# Fitting a minibinder to beta-phosphoglucomutase

The surface covered by the binder on this Mollicutes beta-phosphoglucomutase was mostly helical. It presented a nonpolar patch of proline, leucine, phenylalanine and tryptophan side chains, together with serines and charged groups. The binder, a chain of 74 residues, met it with its second and third helices and a loop.

Target sequence: MKFKGVIFDLDGVITDTAPLHFLAWSQAVKTIGISSLDKSFLDKLRGISRKESLEIISDFYNLKLTTNQFNNLLEQKNLLYKKTLQSIDKSWILPGIIDFIKDLKKHNIKICLGSSSFNAKDILTKLELINDFDYLVNPNEIKNSKPASDIFLKASELLGLDVKECVVIEDAIAGVKASHNANIFCIGINVDADIKLESTADLSINLLK

Starting binder: GVDAREIARIEGFSRVLKIQYALIQLHENGIITLEELIRAIARRKQNPDRPETLADLMGPEAAERLREKLREQQ

All structures and outcomes described here were predicted computationally, not measured by experiment. A script chose the replacements, and each mutant was built on and compared with the template, meaning the best design up to that point.

## 1. Y21D and Q46A

Binder Tyr21, in helix 2, rested against target Phe22 and Lys39, while binder Gln46, in helix 3, grazed target Ser91. Replacing both was strongly disfavored by the calculation. No reliable binding arrangement emerged, so new contacts could not be assigned. A short, charged aspartate was probably a poor substitute for a ring beside a phenylalanine, although the two replacements were not separated.

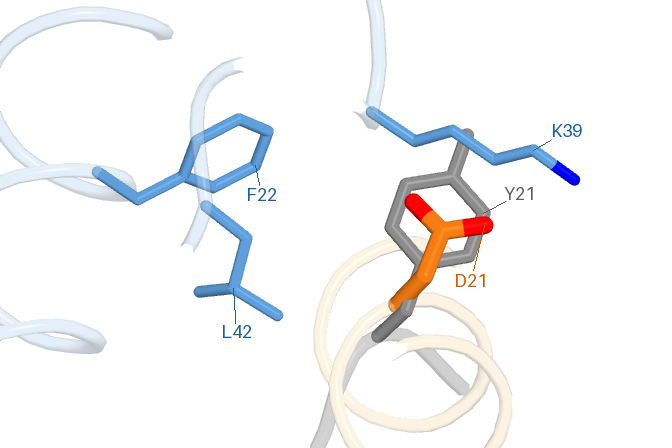
Y21D is shown with target Phe22, Lys39 and Leu42, with the old side chain gray, the new one orange and the target's residues blue. Here and below, any dashes link polar atoms that lie close in one sampled model; a bond that most other predictions lack is treated as absent in the text.

## 2. I24F and E28L

In helix 2, binder Ile24 lay on target Pro19 and Phe22, and binder Glu28 touched target Leu23 and hydrogen-bonded to Ser26. The pair of replacements was predicted to be very harmful.

The new phenylalanine kept both partners and also reached target Leu23 and Leu42. The leucine met target Gln27 and made a backbone hydrogen bond with Lys30, but the Ser26 bond was gone, and binder Leu17 left target Asp43. Extra bulk may have displaced the helix: touching more residues need not mean fitting better.

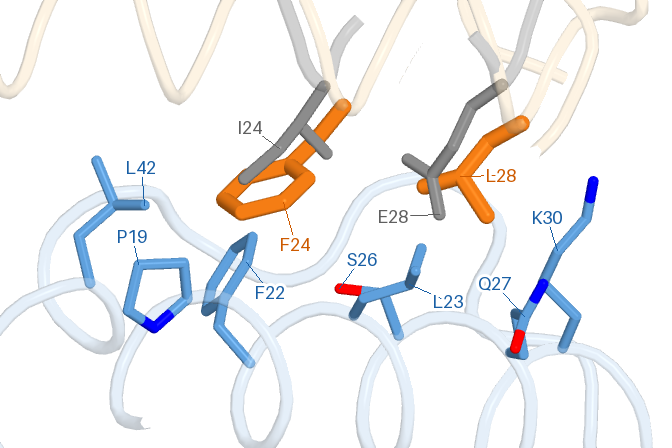
I24F and E28L are shown with target Pro19, Phe22, Leu23, Ser26, Gln27, Lys30 and Leu42.

## 3. I41F and Q46L

Binder Ile41, in helix 3, contacted target Pro19 and Trp92, and binder Gln46 brushed target Ser91. By the model, this mutant was less likely to bind. The phenylalanine retained the isoleucine's partners and added target Leu20, while the new leucine found no lasting contact. Binder Gln20 gained a hydrogen bond to target Asp16. These contacts did not readily explain the decline.

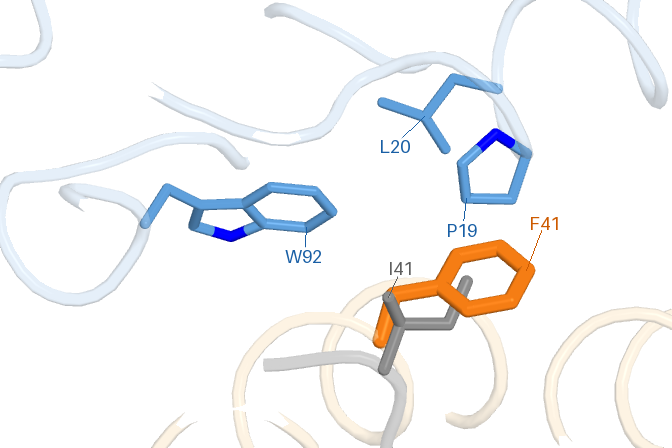
I41F is shown beside target Pro19, Leu20 and Trp92.

## 4. L17F and I38P

Binder Leu17, in helix 2, lay against target Leu42 and Asp43, and binder Ile38, in helix 3, against target Ser87 and Trp92. The calculation heavily disfavored the mutant and could not place it with confidence. Proline lacks the backbone NH needed for helical hydrogen bonding, so distortion of helix 3 was a plausible cause, though the phenylalanine may have contributed.

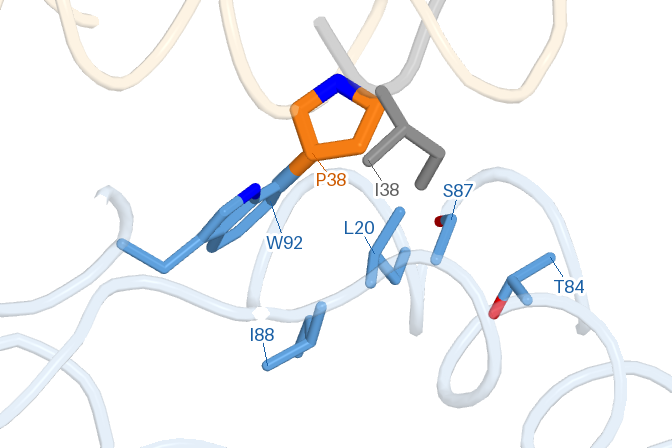
I38P is shown with target Leu20, Thr84, Ser87, Ile88 and Trp92.

## 5. I41R and K45N

Both sites lay in helix 3, where binder Ile41 covered target Pro19 and Trp92, and binder Lys45 only skimmed target Asp16, Leu94 and Pro95. Together the replacements were predicted to be harmful.

The arginine formed a salt bridge with target Asp16 and stayed on Trp92, but gave up Pro19. The asparagine hydrogen-bonded to the backbone of target Ser91, and binder Gln20 to target Asp16. Polar groups must shed water to pair, so these bonds may not have repaid the lost nonpolar contact. Taken with mutant 3, this suggested that position 41 suited a compact aliphatic side chain.

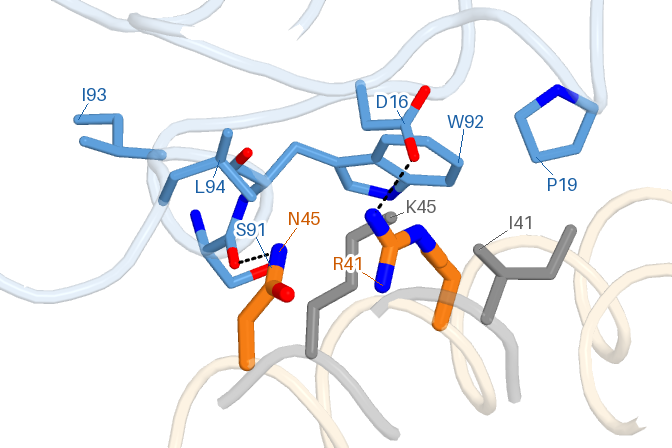
I41R and K45N are shown with target Asp16, Pro19 and Ser91 through Leu94.

## 6. Y21A and A42M

This mutant shortened binder Tyr21, the partner of target Phe22 and Lys39, and lengthened binder Ala42, which faced target Ser91 and Trp92 from helix 3. By the model, it was much less likely to bind.

The binder shifted. The new alanine only just reached target Lys39 and Leu42, and the methionine kept Trp92 alone. Binder Ile24 slid from target Pro19 toward Lys39 and Leu42, and binder Glu28 came off target Leu23. Removing bulk from one helix while adding it to the other may have tilted the binder.

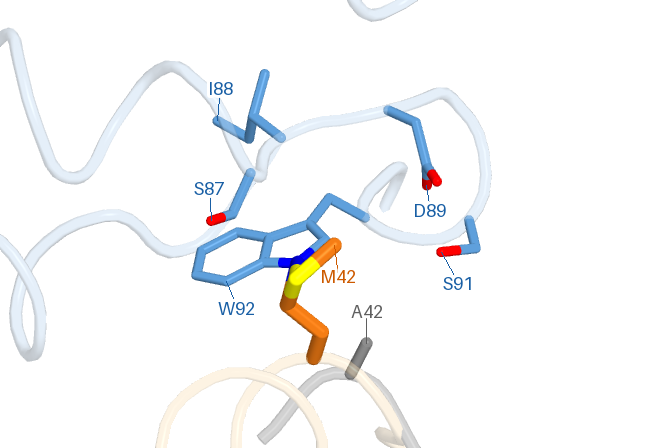
A42M is shown with target Ser87, Ile88, Asp89, Ser91 and Trp92.

## 7. A42L and K45Y

Binder Ala42 sat close to target Ser91 and Trp92, and binder Lys45 lay loosely by target Asp16, Leu94 and Pro95. Enlarging both was predicted to do substantial harm.

The tyrosine hydrogen-bonded to target Asp16 and leaned on it and Leu94, while binder Gln20 bonded to target Asp16 and Arg46. However, the new leucine touched only target Trp92, and binder Ile41 lost that ring. As in mutant 6, a large residue at position 42 may have acted as a wedge.

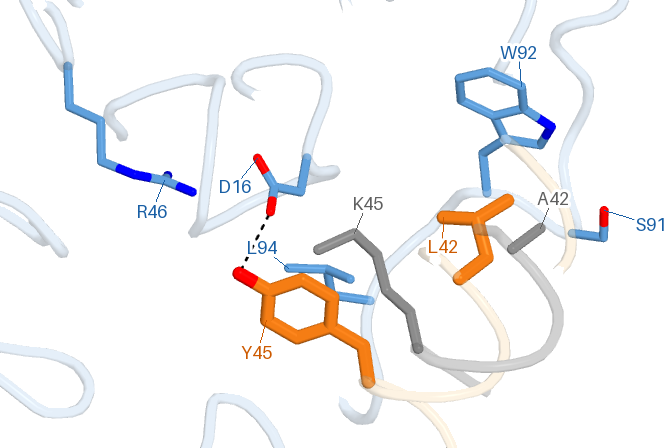
K45Y and A42L are shown with target Asp16, Arg46, Ser91, Trp92 and Leu94.

## 8. Q20F, E28V and I38Y

In the template, binder Gln20 touched target Pro19 from helix 2, binder Glu28 engaged target Leu23 and Ser26, and binder Ile38 met target Ser87 and Trp92. The triple replacement was strongly disfavored by the calculation.

The binder docked differently, with the phenylalanine on target Trp92 and the valine on Phe22 and Lys39. The tyrosine lay against target Leu23, Gln27 and Thr84 and hydrogen-bonded to the Leu23 backbone. The reshaped face apparently no longer matched its original site, but no single replacement could be blamed.

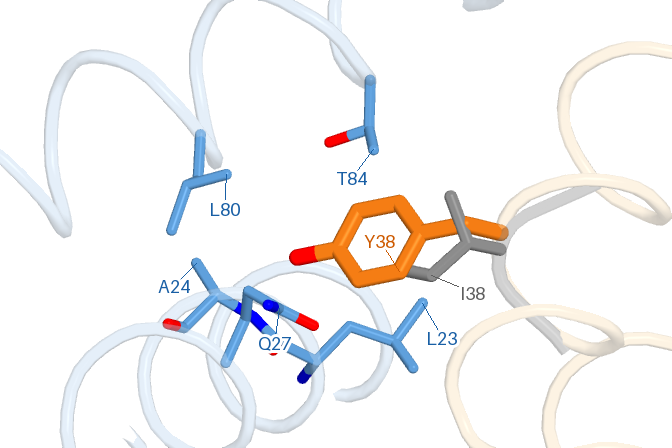
I38Y is shown in an overlay of the two binders, with target Leu23, Ala24, Gln27, Leu80 and Thr84.

## 9. Q20R, Y21F and I24V

Binder Gln20, Tyr21 and Ile24, neighbors on helix 2, together covered target Pro19, Phe22 and Lys39. With all three replaced, binding was far less likely by the model, which found no dependable placement. Two changes were conservative, removing only a hydroxyl and a methyl group. Either those small losses mattered or the long, charged arginine fitted poorly, and this mutant could not distinguish the possibilities.

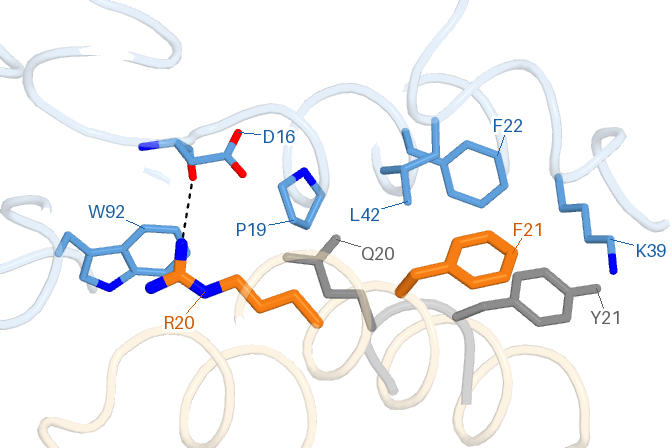
Y21F and Q20R are shown with target Asp16, Pro19, Phe22, Lys39, Leu42 and Trp92.

## 10. Q20L and Q46F

Two binder glutamines became hydrophobic: Gln20, against target Pro19, and Gln46, at the edge of target Ser91. The change was predicted to be very harmful. The binder's position was too uncertain for contacts to explain why, but greater hydrophobicity alone was evidently not enough.

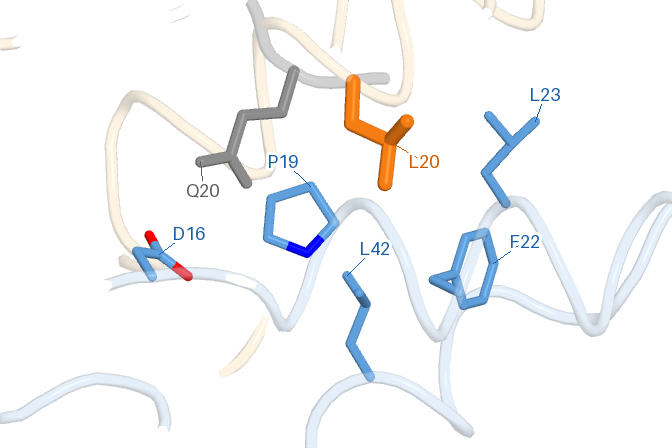
Q20L is shown with target Asp16, Pro19, Phe22, Leu23 and Leu42.

## 11. L17Y and Q20M

Binder Leu17 contacted target Leu42 and Asp43, one helical turn from binder Gln20 on target Pro19. These replacements were predicted to be harmless but no real help, and the starting design remained the template.

The tyrosine settled on target Lys39, and the methionine lightly touched Pro19 and Leu42. In the binder's loop, Ile10 and Phe13 both lost target Lys39, and Phe13 also lost target Leu42. The tyrosine may have compensated for the loop, or those loop contacts may have contributed little.

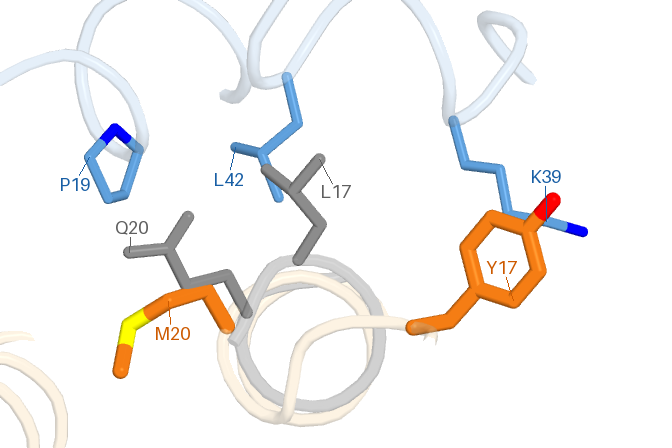
L17Y and Q20M are shown in an overlay of the two binders, with target Pro19, Lys39 and Leu42.

## 12. L17M and K45N

Here the sites were binder Leu17, on target Leu42 and Asp43, and binder Lys45, in glancing contact with target Asp16, Leu94 and Pro95. The calculation favored this mutant, and it became the template.

The methionine kept target Asp43, the asparagine rested on target Leu94, and binder Gln20 hydrogen-bonded to target Asp16. A short, neutral side chain may have suited this target loop better than lysine. Yet K45N had also appeared in disfavored mutant 5, and the Asp16 bond in mutants 3, 5 and 7, so neither guaranteed a gain.

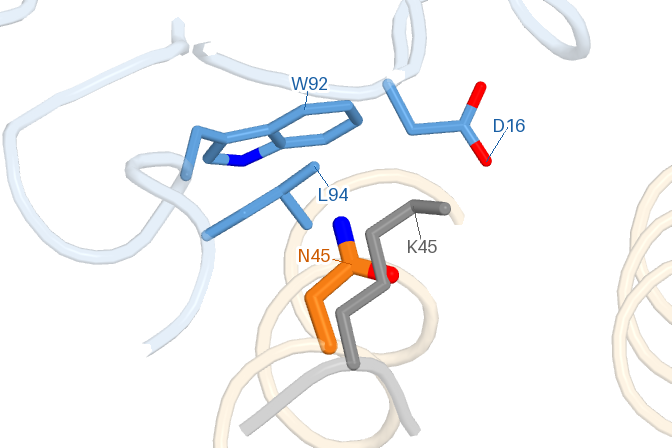
K45N is shown beside target Asp16, Trp92 and Leu94.

## 13. I24M and Q46S

In the new template, binder Ile24 still covered target Pro19 and Phe22, and binder Gln46 lay against target Ser91. Replacing them made binding much less likely, by the model.

The methionine kept both partners and added target Leu42, whereas the serine scarcely reached target Ser91 and Pro95. Binder Glu28 lost both target Leu23 and its hydrogen bond to Ser26. As in mutant 2, a longer residue at position 24 accompanied the loss of that bond, suggesting that isoleucine's shape helped seat helix 2.

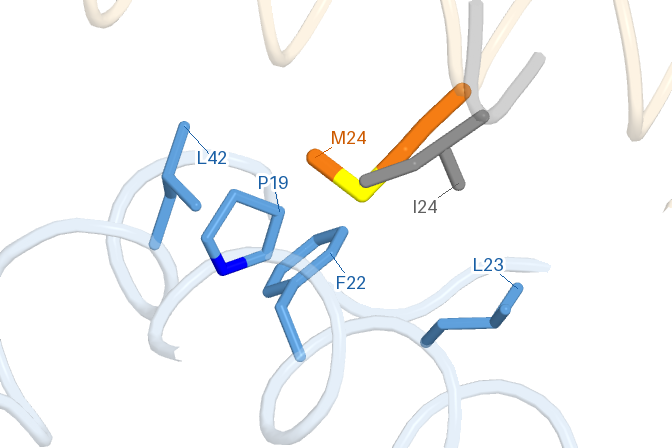
I24M is shown with target Pro19, Phe22, Leu23 and Leu42.

## 14. A22L and R44N

Neither binder Ala22, in helix 2, nor binder Arg44, in helix 3, had a persistent contact with the target. Their replacement was predicted to be helpful, and both changes joined the template.

The new side chains also stayed off the target, but binder Gln46 traded its packing against target Ser91 for a hydrogen bond to the backbone of target Ile93. The benefit was presumably indirect, perhaps an adjustment in how the binder's helices sat together.

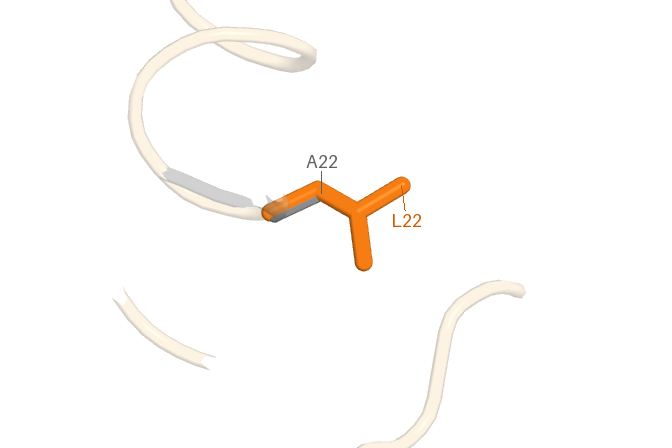
A22L is shown on the binder, with no target residue near enough to draw.

## 15. L26M, R65K and K69L

Binder Leu26, in helix 2, and binder Arg65 and Lys69, in helix 5, likewise lacked stable target partners. The mutant was favored by the calculation, and all three replacements were carried forward. None of the new residues engaged the target, although binder Gln46 now rested on target Pro95. Subtle repacking within the binder was possible, but the contacts did not reveal which replacement mattered.

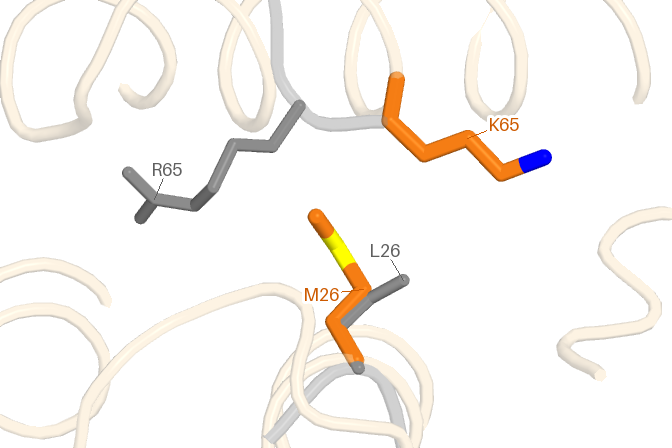
L26M and R65K are shown on the binder, with no target residue near enough to draw.

## 16. F13L, I24E and Q46H

Binder Phe13 reached from the loop to target Lys39 and Leu42, and binder Ile24 covered target Pro19 and Phe22. Binder Gln46 touched target Pro95 and hydrogen-bonded to the backbones of Ser91 and Ile93. The replacements were predicted to be severely harmful, and the template was retained.

No trustworthy complex was obtained. Burying glutamate against nonpolar rings would probably be costly, and histidine may not have reproduced glutamine's hydrogen bonds.

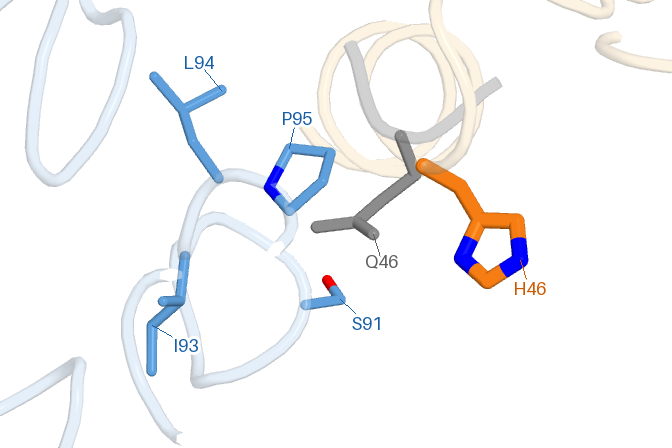
Q46H is shown overlaid on the template, with target Ser91, Ile93, Leu94 and Pro95.

## What this target wants from a binder

The best design was mutant 15, which the calculation strongly favored over the start. It carried L17M, A22L, L26M, R44N, K45N, R65K and K69L.

Final binder: GVDAREIARIEGFSRVMKIQYLLIQMHENGIITLEELIRAIARNNQNPDRPETLADLMGPEAAEKLRELLREQQ

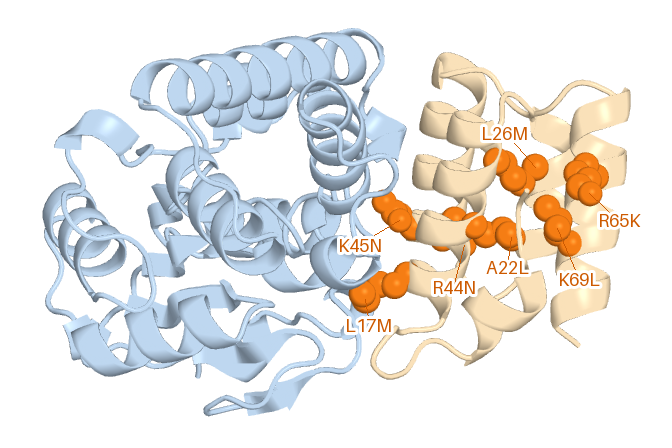
The whole final complex is shown with the target pale blue, the binder pale orange and the side chains that differ from the start as orange spheres.

The predictions favored preserving the central contacts while adjusting the rim and positions outside the interface. Because replacements always came in groups, the preferences of individual positions remained inferences.

On helix 2, the favored binder placed aromatic Tyr21 against target Phe22 and Lys39, and branched, nonpolar Ile24 against target Pro19 and Phe22. On helix 3, its aliphatic Ile38 and Ile41 and small Ala42 gathered around target Trp92.

Polar side chains bordered this center. Binder Gln20 hydrogen-bonded to target Asp16, binder Glu28 bonded to target Ser26 and formed a salt bridge with Lys30, and binder Gln46 reached the backbone of target Ser91 and Ile93. There was more latitude at binder position 17, which accepted methionine or tyrosine, and position 45 accommodated a short, neutral asparagine.

The predictions argued against charge or altered shape at binder positions 21, 24 and 41, bulk at 42, proline or a large ring at 38, and loss of the long polar side chains at 28 and 46. Added contacts brought no predicted benefit when the central fit was disturbed.